# Minibinder edits against a RatA family toxin

The target is a type II toxin-antitoxin system RatA family toxin from an Acetobacteraceae bacterium.

Target sequence: MATVKESKVTPYSAEEFFALVADVGTYPDFLPWCIGAKITPIKEDEFLGAMTIGNGMLKESYESHVHLYPHEKIISTSKDGPFKSLRNEWCFKDLPEGGCLVECRVDFEFRSIILGKLAGGLFAENSRKMIQAFIDRAVEKYGKR

Starting binder sequence: NKEEEGEKILKEGVKVIKEYKKDKNPKKTIKKLEKVYKKLKKVGNRYLRIFFALLLMIFYSLQ

Folding the sequences together gives this model.
């Protein structure tokens, strides 16, 4: 089991940042190598998100189960593909001076112990850039602040 | 058989990752991982295909 944590203060509100992260269907518009997303609703605040990653050479899809806690947090889990377990948790907290604190936690374990020991660090390092990708999207959608 | 072929391809992929850790050459690593991924597509091992696809995305982002 590997854990990656990242936090950042942003000039966007918890409601605004929550909306960006929750809108999984738009991920192909701004996330590199994300070429598709399919949403299957379960209930009001719960859905399956099937992400397709690729380029001209590769194309693969995997599924996550997403729970929304409006304006407060988003929890995604998956046991699809190479993951024995994958859990991503986003937390958003409005700050008194404006903006919000955004926290992103990723916990993962690969089905293969050998691949996990060999490549887990590479996956952990890559996941530290998640908040910035959504900050860049916030500039596009809401404007620079 | 497909299971034995998948294990040979996995060992090839492991070797590529170990080489990267030594020489830190992402361009060379991408080329070799792309070959590993293409072989996995022919064998049809979904968990390895997705693993190496995700790994390629990481290396593409290092360019």

All structures here are modeled, and every effect on binding is a prediction drawn from them, not a measurement.

## p.Met57Pro

The p.Met57Pro edit does essentially nothing to predicted binding relative to the baseline, the best design so far and here the starting binder, which is retained. Met57, in binder helix 3, lies against target Trp33 and Leu58. Proline keeps only Trp33, and binder Ala53 also loses target Leu58. Binder Leu56 now reaches Trp33, which may compensate.

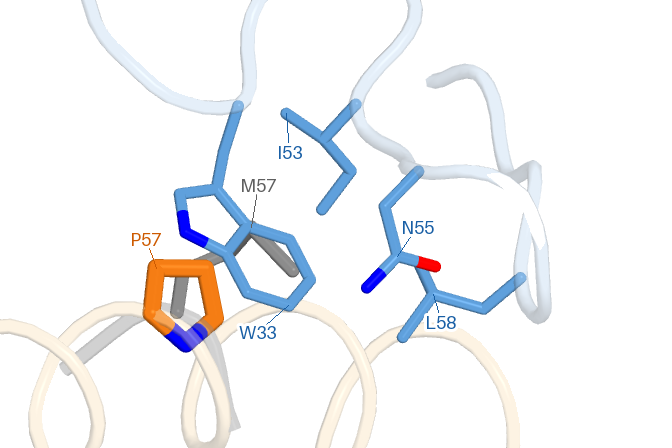
The p.Met57Pro site, with the old side chain in gray, the new one in orange and target Trp33, Ile53, Asn55 and Leu58 in blue. Each close-up shows one of several predicted models, with close polar atoms joined by dashes; the text goes by what most predictions agree on, which may be fewer bonds.

## p.Lys18Trp

The p.Lys18Trp edit leaves the binder's predicted hold on the target as it was, and the baseline stands. Lysine and tryptophan at this helix 1 position both rest on target Leu118. The large ring finds no new partner, so lysine's aliphatic stem may already be sufficient.

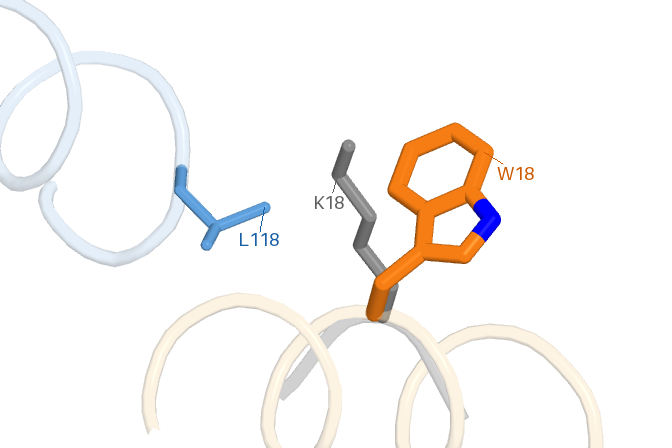
The p.Lys18Trp site beside target Leu118.

## p.Ser61Glu

In predicted binding, p.Ser61Glu makes the binder superior to the baseline, and the edit is carried forward. Ser61, near the end of helix 3, only grazes target Trp33 and Asn126, and glutamate similarly grazes Pro32 and Trp33. These faint contacts do not explain the gain.

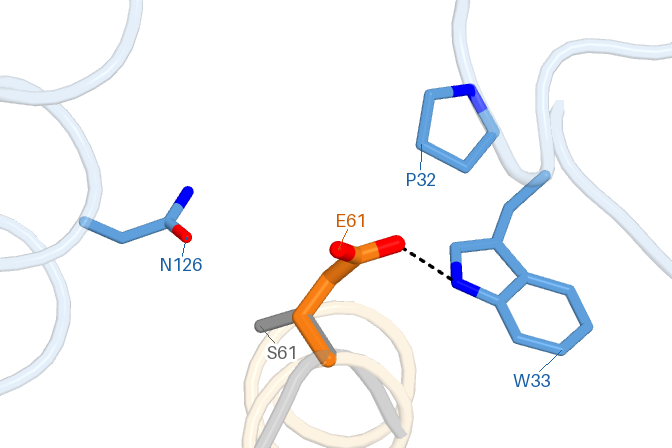
The p.Ser61Glu site with target Pro32, Trp33 and Asn126.

## p.Phe51Ser

The p.Phe51Ser mutant is predicted to bind far more weakly than the baseline and is discarded. From helix 3, Phe51 nestles among target Pro82, Phe110, Leu115, Ala119 and Phe123, whereas serine reaches only Pro82 and Leu115. Binder Leu54 and Leu55 also lose target Phe123, despite new contacts nearby with target Ala119 and Leu122. A small polar side chain probably leaves this hydrophobic pocket underfilled.

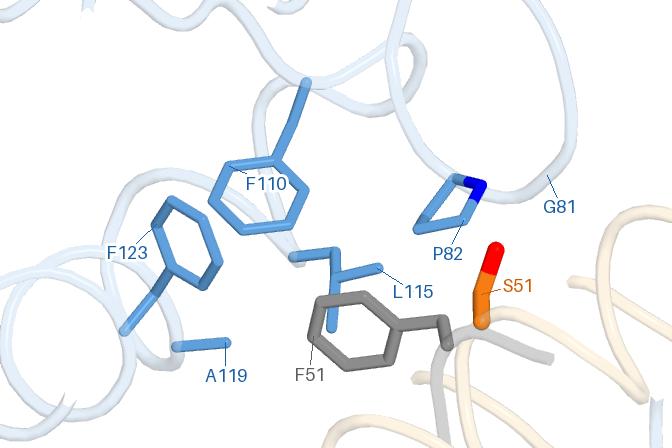
The p.Phe51Ser site with target Pro82, Phe110, Leu115, Ala119 and Phe123.

## p.Glu61Phe

With p.Glu61Phe, the modeled hold is far looser than the baseline's, so Glu61 stays. Phenylalanine sits against target Pro32 and Lys129, where glutamate merely brushed Pro32 and Trp33, while binder Ala53 loses target Leu58. Since serine and glutamate both fare better, this peripheral position may suit a polar side chain more than a bulky ring.

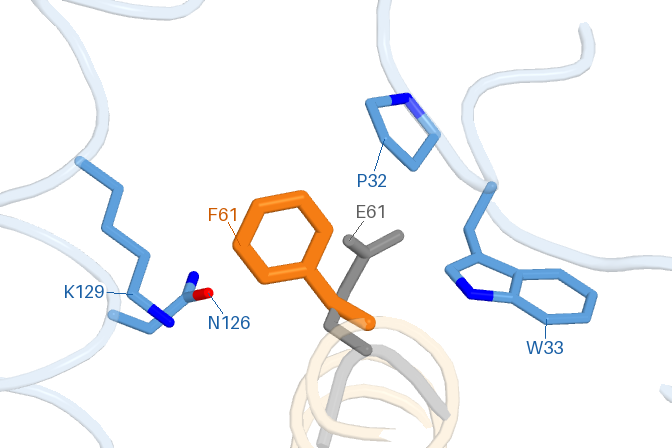
The p.Glu61Phe site with target Pro32, Trp33, Asn126 and Lys129.

## p.Phe59Ile

For predicted binding, p.Phe59Ile puts the binder on par with the baseline and is not adopted. Phe59, in helix 3, leans on target Leu122, which isoleucine scarcely reaches. Binder Tyr20 takes up contact with Leu122, possibly covering the gap, while binder Lys21 loses its packing against target Leu118.

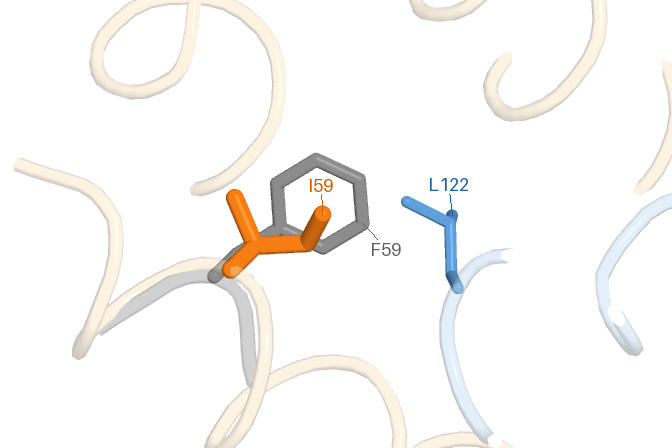
The p.Phe59Ile site beside target Leu122.

## p.Tyr60Trp

The p.Tyr60Trp edit sharply reduces predicted binding, and the baseline is kept. In the baseline, Tyr60 of helix 3 only skims target Asn55, Met57 and Leu58. Tryptophan instead lies against target Leu31, Pro32, Asn126 and Met130, and the binder shifts. Binder Ile17 and Lys18 leave target Leu118, and binder Lys21 loses its hydrogen bond to that residue's backbone. The ring's new contacts seem to come at the expense of helix 1.

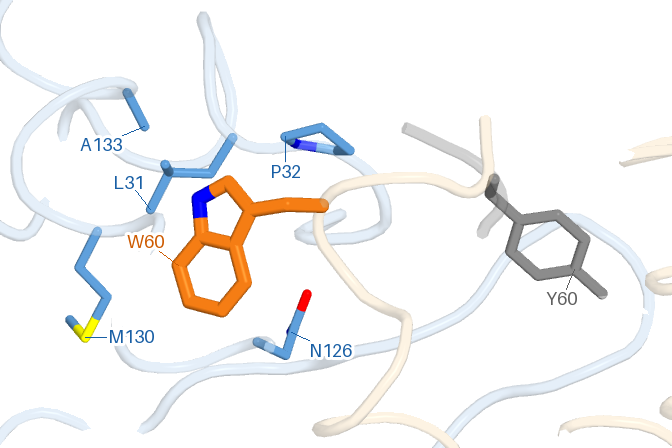
The p.Tyr60Trp site with target Leu31, Pro32, Asn126 and Met130, the old binder superposed on the new pose.

## p.Tyr37Glu

The p.Tyr37Glu edit leaves the computed grip much looser than the baseline's and is dropped. Tyr37, in helix 2, covers target Met57, Leu58 and Glu60 and hydrogen bonds to Glu60. Glutamate hardly reaches Leu58, and its charge probably repels Glu60. Helix 1 contacts also change: binder Ile17, Lys18 and Lys21 lose interactions with target Leu118, while binder Glu7 engages target Ser112 and Leu115, and binder Lys11 meets Leu118.

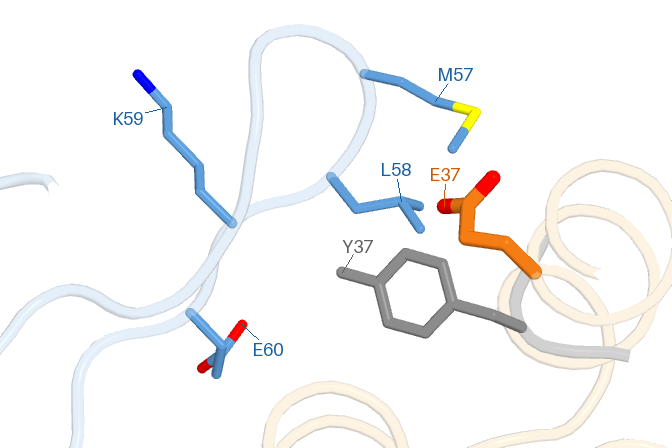
The p.Tyr37Glu site with target Met57, Leu58, Lys59 and Glu60.

## p.Val14Leu

As modeled, p.Val14Leu makes the binder inferior to the baseline at binding the target, so valine remains. Both side chains extend from helix 1 to target Ile114 and Leu118. The unchanged partners do not account for the loss, although leucine's different branching may fit less well.

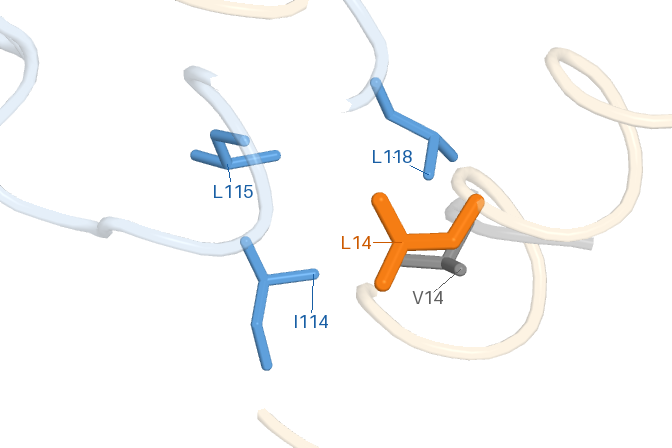
The p.Val14Leu site with target Ile114, Leu115 and Leu118.

## p.Ile50Met

The p.Ile50Met mutant lowers predicted binding relative to the baseline and is set aside. Ile50, in helix 3, contacts target Glu60 and Pro82. Methionine keeps Glu60 and adds Tyr62 and Gly81, but cedes Pro82 to binder Leu54. A compact, branched side chain may seat better here than a long, flexible one.

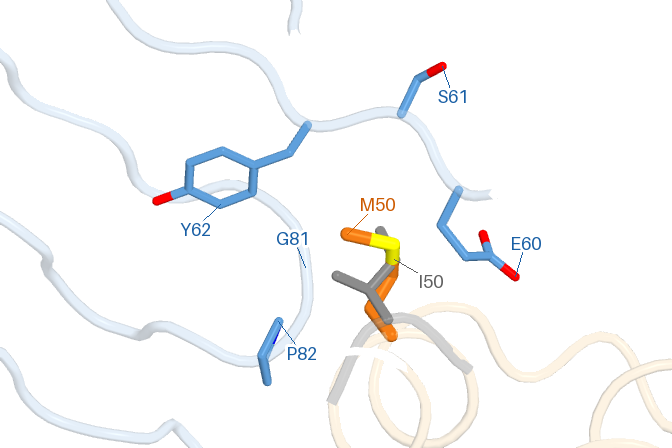
The p.Ile50Met site with target Glu60, Tyr62, Gly81 and Pro82.

## p.Leu54Pro

After p.Leu54Pro, the predicted hold is far weaker, and the baseline is unchanged. Leu54 reaches target Ile53, Phe83 and Phe123, whereas proline meets only Pro82. Binder Leu10, Lys18 and Tyr37 lose packing against target Leu115, Leu118 and Glu60, respectively, although binder Lys21 and Arg49 gain hydrogen bonds. Proline likely both vacates a hydrophobic site and distorts the middle of helix 3.

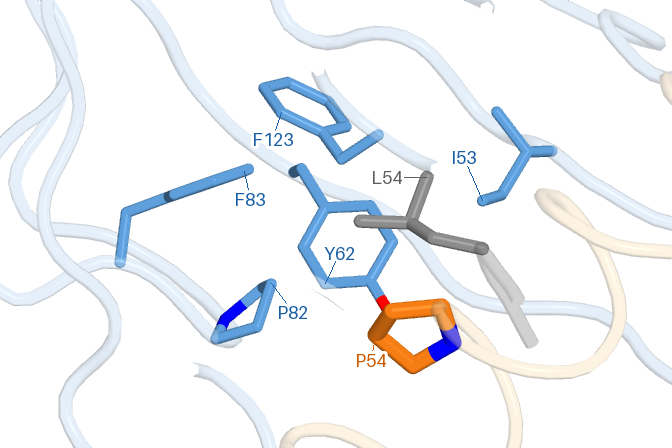
The p.Leu54Pro site with target Ile53, Pro82, Phe83 and Phe123.

## p.Lys21Thr

In expected binding, p.Lys21Thr leaves the binder level with the baseline and is not retained. Lys21, in helix 1, rests on target Leu118 and hydrogen bonds to its backbone. The shorter threonine makes no stable contact with the target, suggesting that lysine's interactions contribute little on balance.

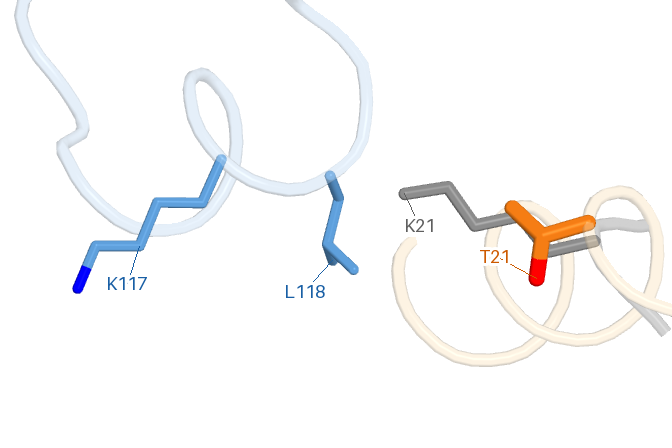
The p.Lys21Thr site with target Lys117 and Leu118.

## p.Ala53Ile

The p.Ala53Ile edit greatly reduces predicted binding, so the baseline stands. Ala53 lies where helix 3 meets target Leu58 and Glu60. With isoleucine, the binder cannot be placed reliably on the target, so its new contacts are unknown. A plausible inference is that the site has room for little more than a methyl group.

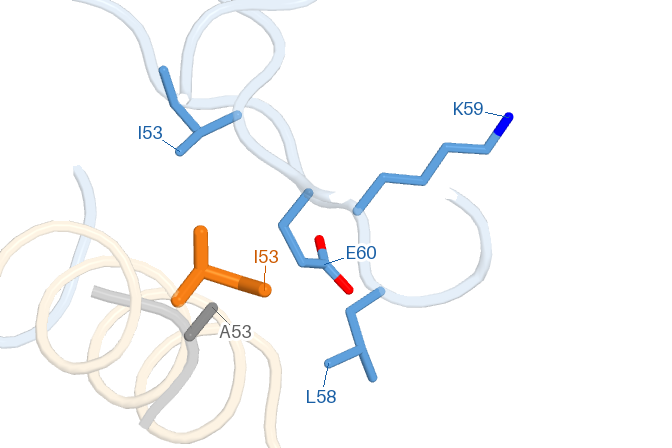
The p.Ala53Ile site with target Ile53, Leu58, Lys59 and Glu60.

## p.Phe59Tyr

The p.Phe59Tyr edit loosens the modeled hold greatly relative to the baseline and is discarded. Tyrosine gives up phenylalanine's contact with target Leu122 and finds no lasting replacement. The binder shifts, and its Ile17, Lys18 and Lys21 lose interactions with target Leu118. New contacts, including a salt bridge from binder Lys21 to target Glu125, do not appear to compensate. Because isoleucine is tolerated with little Leu122 contact, the added polar hydroxyl is the likelier cause.

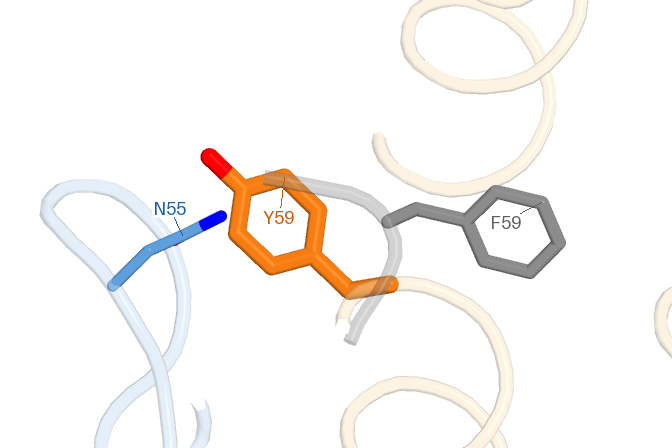
The p.Phe59Tyr site with target Asn55, the old binder superposed on the new pose.

## p.Tyr47Glu

For binding the target, p.Tyr47Glu is predicted to make the binder superior to the baseline, and it is carried forward alongside Glu61. Tyr47, early in helix 3, lies against target Gly81 and Pro82. Glutamate keeps both and also reaches target Arg111. Attraction between the opposite charges may help, although the modeled contact is not a salt bridge.

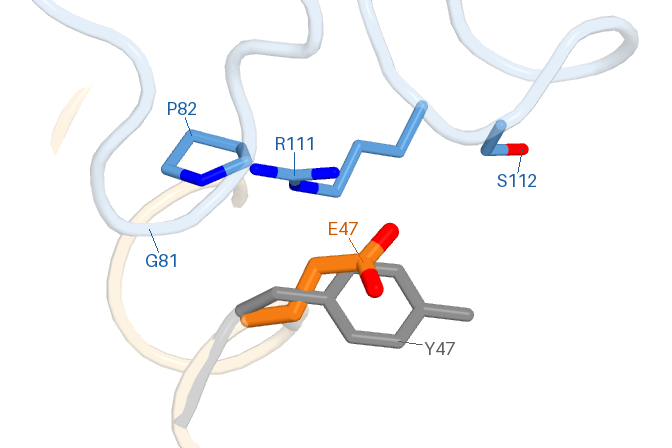
The p.Tyr47Glu site with target Gly81, Pro82, Arg111 and Ser112.

## p.Lys21Tyr

The p.Lys21Tyr mutant improves predicted binding and becomes the baseline, keeping Glu47 and Glu61. Like lysine, tyrosine hydrogen bonds to the backbone of target Leu118, but it packs against target Leu122 instead of Leu118. Since threonine forgoes the hydrogen bond without penalty, the gain probably comes from the ring covering Leu122.

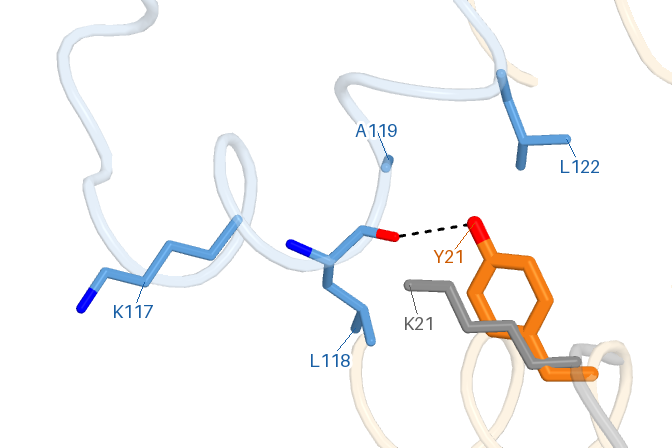
The p.Lys21Tyr site with target Lys117, Leu118, Ala119 and Leu122.

## p.Val14Ile

The p.Val14Ile edit leaves the predicted hold about where the baseline has it and is not adopted. Isoleucine keeps valine's contacts with target Ile114 and Leu118, and elsewhere binder Tyr60 gains a hydrogen bond to target Asn55. Valine and isoleucine both branch at the beta carbon, unlike leucine, which suggests that shape matters more than size here.

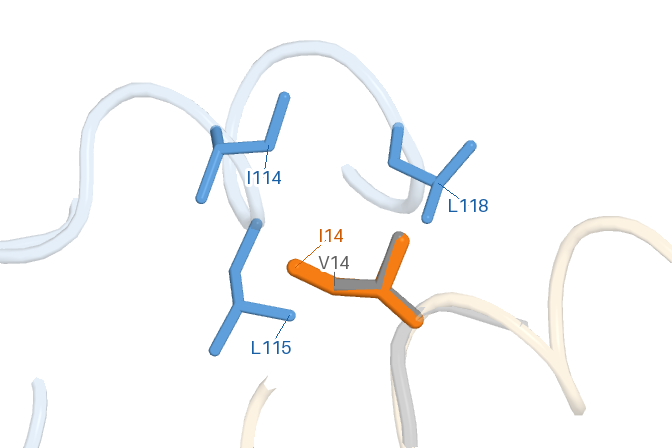
The p.Val14Ile site with target Ile114, Leu115 and Leu118.

## Final design

The best design combines p.Ser61Glu, p.Tyr47Glu and p.Lys21Tyr. It is predicted to bind far better than the starting binder, and its interface is modeled with confidence.

Final binder sequence: NKEEEGEKILKEGVKVIKEYYKDKNPKKTIKKLEKVYKKLKKVGNRELRIFFALLLMIFYELQ

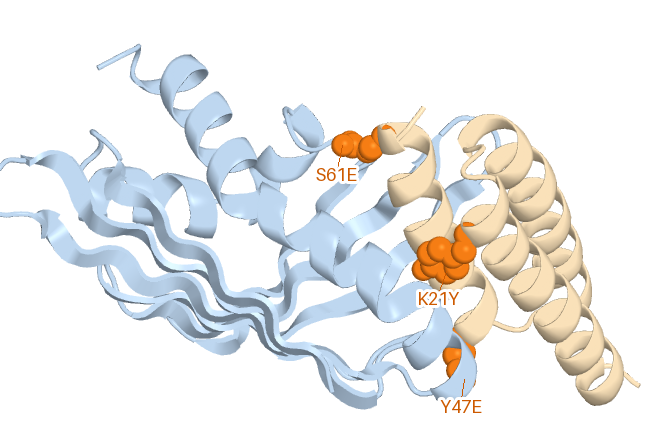
The final complex, with the target in pale blue, the binder in pale orange and the side chains that differ from the start as orange spheres.

## What the target wants from a binder

The predictions favor a hydrophobic core on binder helix 3. Phe51 and Leu54 fill the region around target Pro82, Phe83, Phe110 and Phe123, flanked by a branched Ile50, a small Ala53 and a nonpolar residue at position 59. On helix 2, they favor Tyr37, whose ring and hydroxyl suit target Met57, Leu58 and Glu60. Binder Arg46 and Arg49 form modeled salt bridges with target Asp80 and Glu60, but neither is tested by an edit.

On helix 1, the predictions favor valine or isoleucine at position 14, against target Ile114 and Leu118, and tyrosine at position 21, over target Leu122. Glutamate is favored at binder position 47, near target Arg111, and at position 61. Binder positions 18 and 57 tolerate the replacements tried.

The predictions argue most strongly against serine at binder position 51, proline at 54, glutamate at 37, isoleucine at 53, tyrosine at 59, tryptophan at 60 and phenylalanine at 61, and less strongly against leucine at 14 and methionine at 50. Extra local contacts are not enough to improve modeled binding, particularly when they pull helix 1 from its seat on target Leu118.